Mutating a nanobody against the terminase small subunit

A phenylalanine on a loop of the terminase small subunit meets aromatic side chains from both the framework and CDR3 of the starting nanobody. Beside it runs a helical surface of mixed hydrophobic, polar and charged residues. All structures and changes in binding described here are computed from predicted interfaces, and none is measured.

Target sequence: MSFMQLKEGKELITARNKIEKDLKQQLKDKNLTSPIYEDRVNAYLYYWDMEQNLLRDINERGFYVEYDNGGGQKGTRKNDSALLLQKYTKQAMDILQFLSLKPPSEVKNTGSELHDPAL

Starting nanobody: QVQLVESGGGLVQAGGSLRLACIASGRTSETSGTAWFRQAPGKEREFVAAILRDASNKYYGESVKGRFTISRDNAKNTVYLQMNRLKPEDTAVYFCAANKDRNVIPFFSEFYDFWGQGTQVTVSS

Predicted complex (target, then binder):
């Protein structure tokens, strides 16, 4: 998901299944048959799921949030979701690099949304 | 070890469009995808958009979502930011940036290692 426009419900599940199918097909094409390779693809999907949840929070609250510690400290701090997202994105990309897999093809939005309008 | 050069800034009326380019040179294969930040006078740098090296994922700040589009031309080592329906609040110096770790795309400016010199965008009302 590249535009911070999030899928929900059935569309989210469909996108996840397409990613899983694509990555597992790449394992087959490379003849990577040991269970460890599918385990790494499952780990990628876990991080992808976490990324969707973090993107949802960032869309709702933004990159900075207000805090009040109750002890007179008030201000703005980075949204932890944005910090975690960069960590999970790195973990996901490290898995692809380790397996020498290409990132999944553009996940099509089932609602006829534009995927890459700047070609 | 990596140089980034922005171009395409200028003066435009509200509702108009501009296309920024970020041209990368040097050891580009070892660096991350490209992010755009902007800095208005008296404000901190704000995340605008980012694109991964493989163009697989794109991210946008909430204030520009739906109006700005990021894209990549790998043959030219160039990342573009198409800015449509510009508003006076889009007035800022726009910078492109990259991280030394090819798998890291931060949303905060302090985590970026390589920066361009910036290009001014001014949107008149």

Residues are numbered sequentially along each chain, without an antibody scheme, making the target's phenylalanine Phe63. Each variant is compared with the parent sequence, the best design up to that point.

Were the binder to take on N103Y, the predicted result would be a loss of binding. Asn103 in CDR3 rests against the target's Met93 and hydrogen bonds to its Asp94 and Gln97. Tyrosine keeps only the methionine contact, and in the shifted pose the binder's Asp54 leaves the target's Pro103. The long ring probably cannot place its hydroxyl where the compact amide finds its partners.

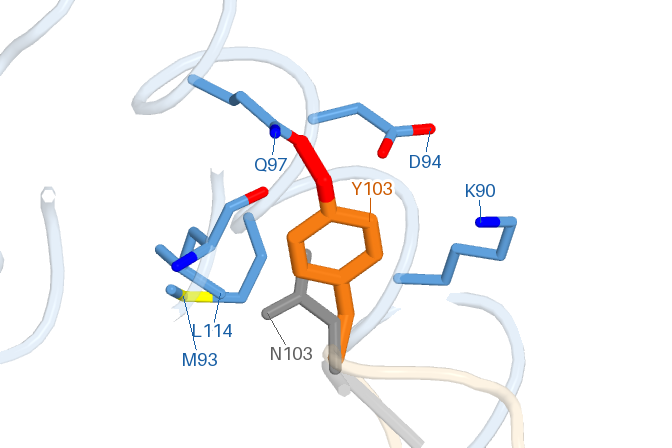
N103Y, with the old side chain in gray, the new one in orange, and target residues including Met93, Asp94 and Gln97 in blue. Here and below, any dashes link polar atoms that lie close in one sampled model; only those that persist from model to model count as bonds in the text.

The K58T and N103F variant seemingly has a far lower predicted affinity than the parent sequence. It gives up a salt bridge from Lys58 in CDR2 to the target's Asp116, together with the hydrogen-bonding amide of the binder's Asn103, and no reliable complex emerges. Phenylalanine cannot replace those hydrogen bonds, but the shares of the two mutations cannot be separated.

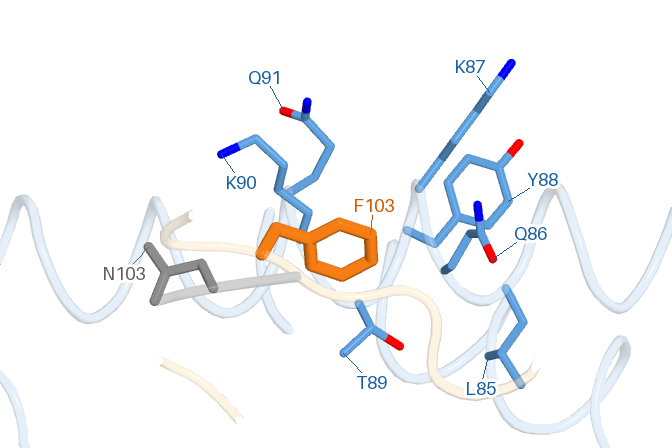
N103F laid onto the parent pose, with target residues Leu85 to Gln91.

Together, P106A and E110D are predicted to strengthen binding to the target. In CDR3, Pro106 only grazes the target's Gln86, whereas alanine settles against it, and the shorter Asp110 preserves the salt bridge that glutamate makes with the target's Lys78. The pose adjusts, taking the binder's Val104 off the target's Lys90. Removing the proline ring may let the loop fit the helix better, although neither mutation is tested alone. Both are carried forward.

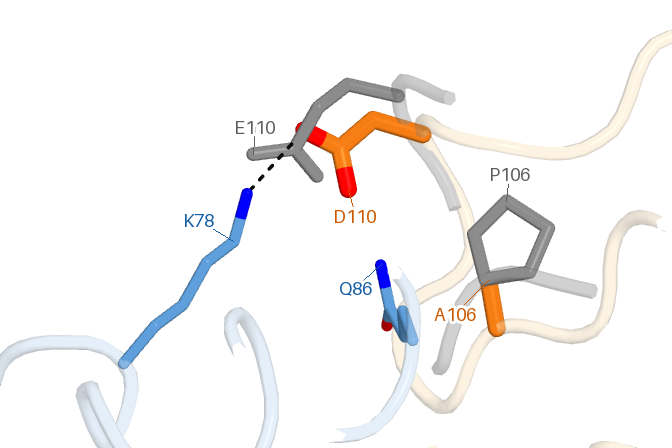
P106A and E110D with the target's Gln86 and Lys78.

As a result of F108L, much of the computed affinity is lost. Phe108 in CDR3 lies among the target's Phe63, Tyr64, Lys78, Ala82 and Leu83, and with leucine there the binder has no dependable placement. Since leucine is also hydrophobic, the pocket appears to need the breadth and flatness of an aromatic ring.

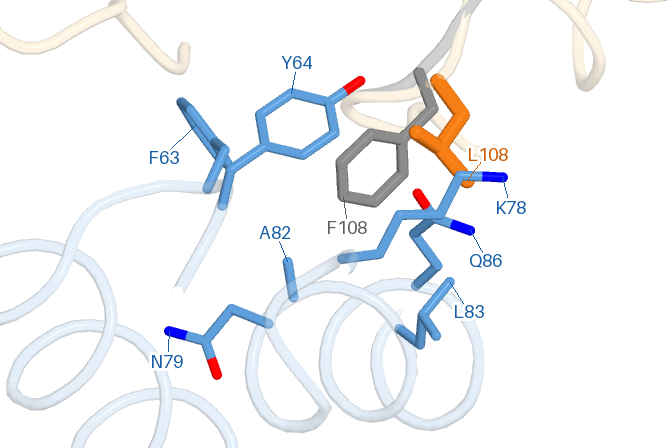
F108L laid onto the parent pose, among the target's Phe63, Tyr64, Lys78, Ala82 and Leu83.

Were the binder to take on F107S, a large loss of binding would be expected. In the parent sequence, Phe107 contacts the target's Phe63, Ala82, Leu85 and Gln86, and its backbone hydrogen bonds to that glutamine. The serine variant cannot be docked with confidence. Serine could in principle keep a backbone bond, so the missing ring is the likelier cause.

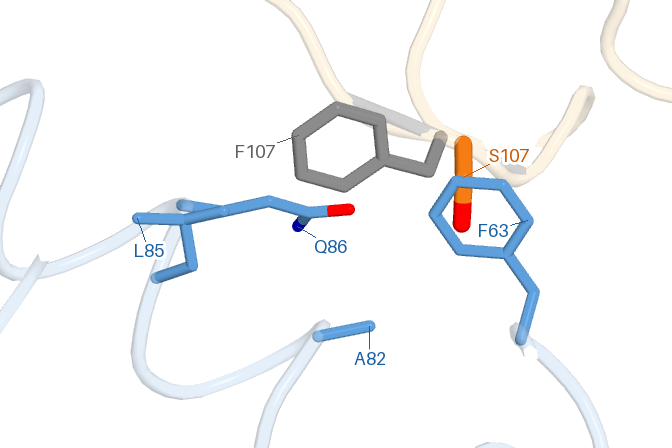
F107S laid onto the parent pose, with the target's Phe63, Ala82, Leu85 and Gln86.

The Y59D variant's modelled affinity appears far lower than that of the parent sequence. Tyr59 in CDR2 lies against the target's Met4 and Leu55, and aspartate leaves the binding mode unresolved. A short, charged side chain would cover little of these nonpolar residues and be costly to strip of water.

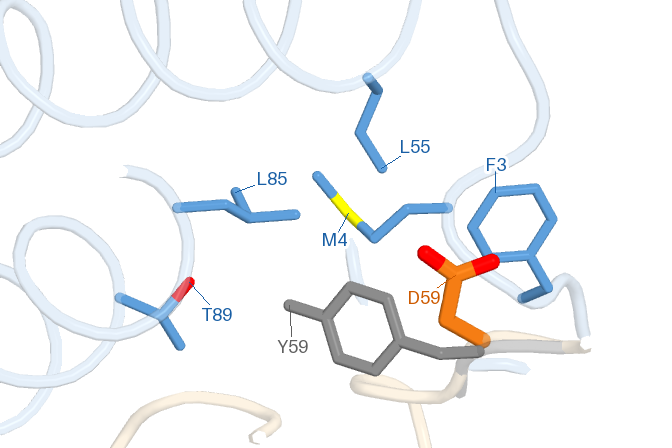
Y59D laid onto the parent pose, near the target's Phe3, Met4 and Leu55.

A106G greatly weakens predicted binding to the target. Without the methyl group, the binder's residue 106 scarcely reaches the target's Gln86. The pose moves, so that the binder's Phe111 loses the target's Leu83 while its Val104 regains the target's Lys90. Lost packing and a more flexible loop may both contribute in this parent sequence.

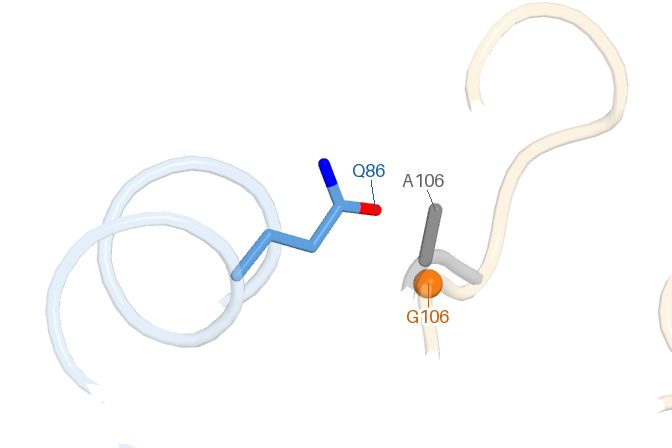
A106G beside the target's Gln86.

As a result of N57M and A106I, predicted affinity falls steeply. Asn57 in CDR2 makes only glancing contact with the target's Glu51 and Val107, while the binder's Ala106 sits against the target's Gln86. No credible pose is found for the variant. Branched isoleucine may crowd the glutamine, but the methionine could also be responsible.

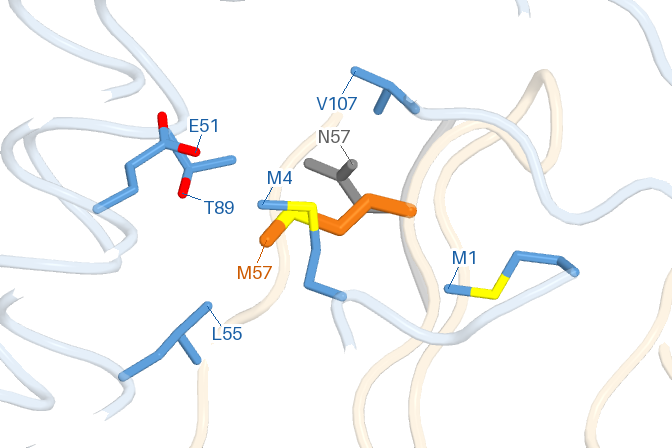
N57M laid onto the parent pose, with target residues including Glu51, Leu55 and Val107.

Were the binder to take on S56P, the predicted result would be an improvement in binding. Ser56 in CDR2 contacts the target's Pro103, whereas proline lies against the target's Glu106. In the shifted pose, the binder's Leu52 gains the target's Thr89, and its Ala55 gains the target's Met93 and Pro103. Proline restricts the backbone and may hold CDR2 in a shape that presents these nonpolar neighbours to the target. S56P joins P106A and E110D in the parent sequence.

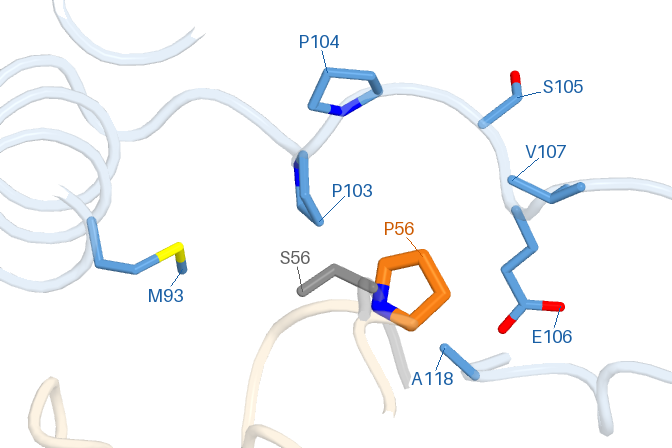
S56P with target residues including Met93, Pro103 and Glu106.

Seemingly, the D101E and F108N variant has a far lower computed affinity than this parent sequence. Asp101 in CDR3 forms a salt bridge with the target's Lys90, close to the like charge of the target's Asp94, and the binder's Phe108 still fills its pocket. The variant has no trustworthy pose. Replacing the ring with a small amide could be explanation enough, so the effect of the longer acid remains unknown.

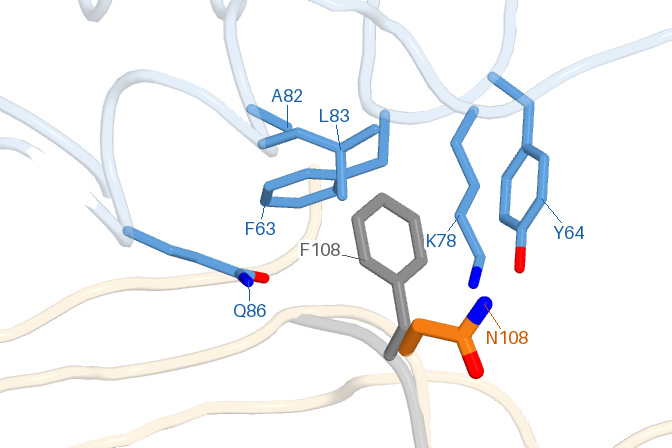
F108N laid onto the parent pose, among the target's Phe63, Tyr64, Ala82 and Leu83.

F108D is expected to weaken binding severely. The ring's contacts with the target's Phe63, Tyr64, Lys78, Ala82 and Leu83 give way to an undefined interface. That lysine might seem a partner for aspartate, but any attraction presumably fails to repay the burial of a charge in a mostly nonpolar pocket.

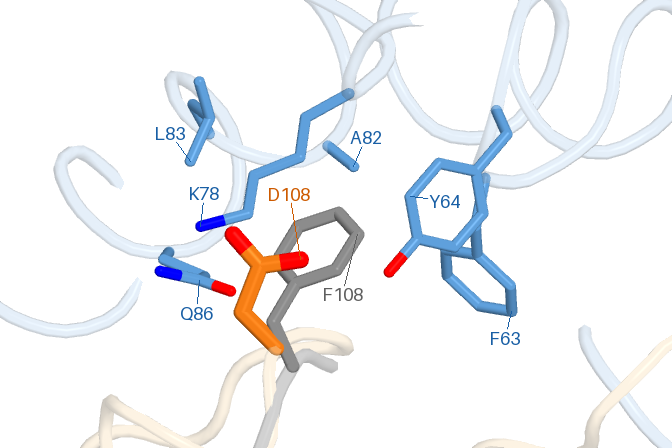
F108D laid onto the parent pose, near the target's Phe63, Tyr64, Lys78 and Leu83.

As a result of D54G and P56R, modelled affinity is lost. The binder's Asp54 only brushes the target's Met93 and Pro103, and glycine is similarly peripheral. Arginine gives up the proline's contact with the target's Glu106 for a faint one with its Pro117. As the pose changes, the binder's Leu52 and Ile105 leave the target's Thr89, and its Ala55 leaves the target's Met93. This fits a role for proline in shaping CDR2, though the glycine may also loosen the loop.

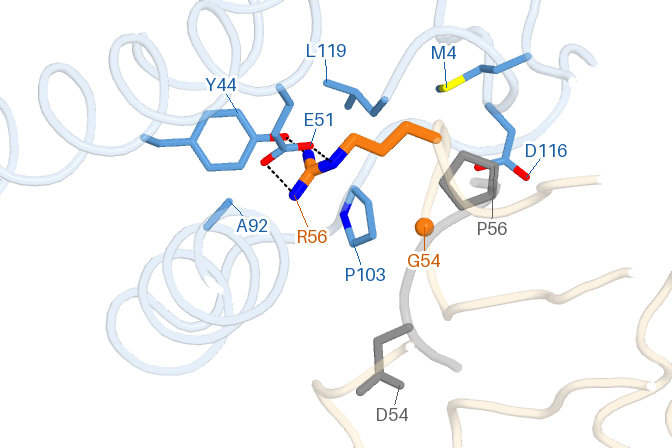
D54G and P56R, with the old binder laid onto the new pose, and target residues including Pro103, Asp116 and Leu119.

Were the binder to take on A106G now, with Pro56 present, the prediction would be essentially no change in binding. Glycine again all but loses the target's Gln86. The binder's Phe111 again leaves the target's Leu83, but this time settles on that glutamine, while the binder's Ile105 parts from the target's Thr89. The new ring contact may compensate, and the cost of glycine evidently depends on the surrounding sequence. Alanine is retained.

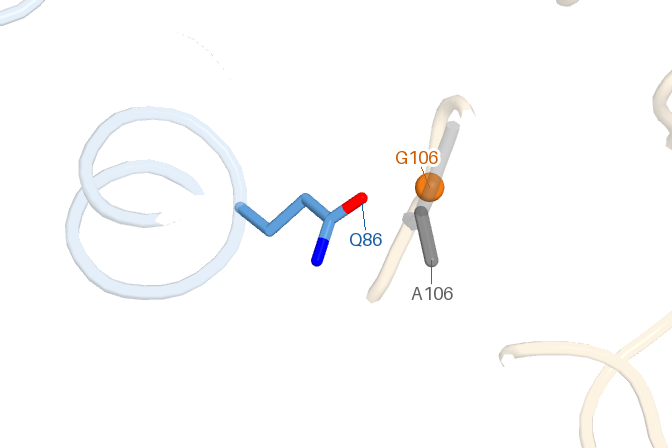
A106G and the target's Gln86.

The F108Q variant's predicted affinity seems far below that of the parent sequence. No convincing complex replaces the one in which the binder's Phe108 lies between the target's Phe63 and Tyr64 and the helix bearing Ala82 and Leu83. Glutamine reaches further than asparagine or aspartate, but its polar amide is probably a poor substitute for an aromatic face.

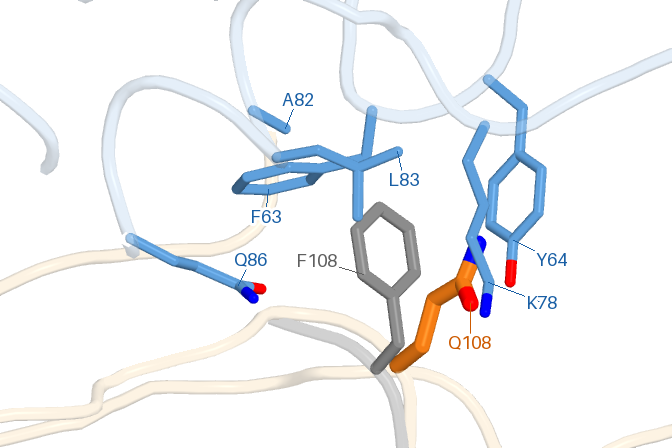
F108Q laid onto the parent pose, with the target's Phe63, Tyr64, Ala82 and Leu83.

In combination, A55G and D101N weaken computed binding to the target. Glycine loses the packing of the binder's Ala55 against the target's Met93 and Pro103, and neutral Asn101 keeps only a marginal contact with the target's Lys90 in place of a salt bridge. The pose shifts, drawing the binder's Leu52 off the target's Thr89 and bringing its Tyr59 and Lys65 onto the target's Met4 and Ser2, respectively. The missing methyl group, the missing charge or both could account for the decline.

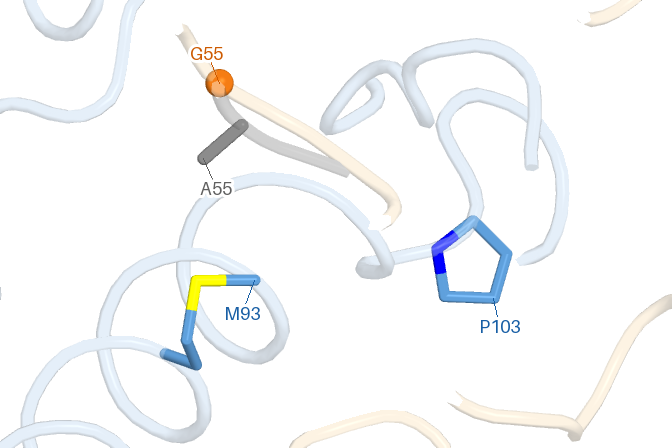
A55G with the target's Met93 and Pro103.

As a result of K58T and F108L, a great deal of predicted affinity is lost. The binder's Lys58 by now merely skims the target's Phe3, whereas its Phe108 remains seated in the pocket beside the target's Phe63. The variant's position on the target is uncertain. F108L alone has the same effect in an earlier parent sequence, which makes it the probable cause.

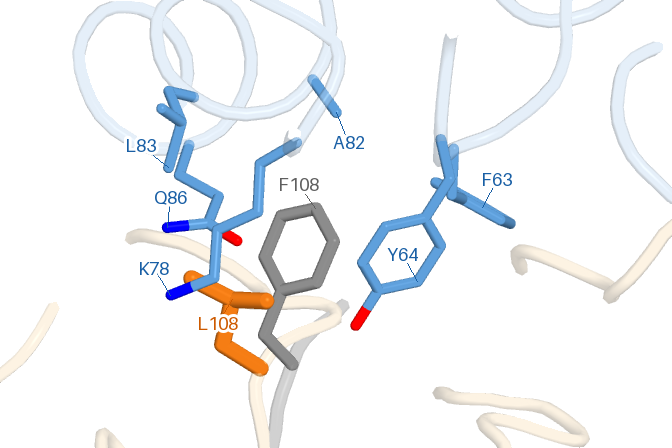
F108L laid onto the parent pose, beside the target's Phe63, Tyr64, Lys78 and Leu83.

The best design overall carries S56P, P106A and E110D. It is predicted to bind far better than the starting nanobody, through a confidently modelled interface.

Its sequence is: QVQLVESGGGLVQAGGSLRLACIASGRTSETSGTAWFRQAPGKEREFVAAILRDAPNKYYGESVKGRFTISRDNAKNTVYLQMNRLKPEDTAVYFCAANKDRNVIAFFSDFYDFWGQGTQVTVSS

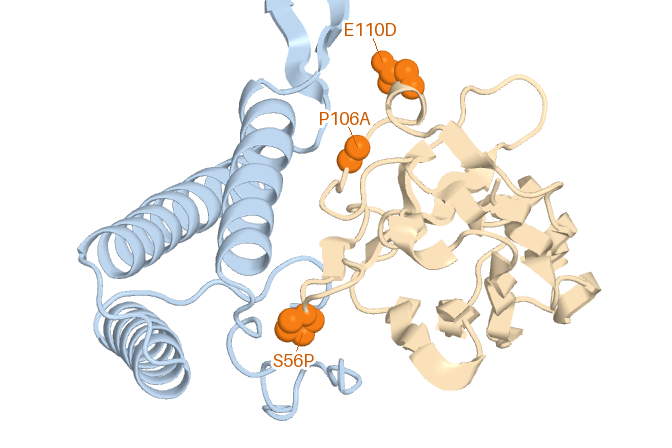
The whole final complex, with the target in pale blue, the binder in pale orange, and the side chains from S56P, P106A and E110D as orange spheres.

Against this target, the predictions favor an aromatic core: the binder's Phe107 and Phe108 against the target's Phe63 and the adjacent helix, and its Tyr59 against the target's Phe3 and Leu55. Around that core they favor short polar side chains, with the binder's Asn103 bonding to the target's Asp94 and Gln97, and its Asp101 and Asp110 pairing with the target's Lys90 and Lys78, although neither acid is tested in isolation. They also favor proline at binder position 56, with nonpolar Leu52 and Ala55 nearby, and alanine at 106, where glycine is tolerated in only one of the two backgrounds tried. The changes to avoid are smaller or polar replacements for the core aromatics, including even leucine at binder position 108, a bulky ring at 103, and combinations that strip CDR2 of its packing.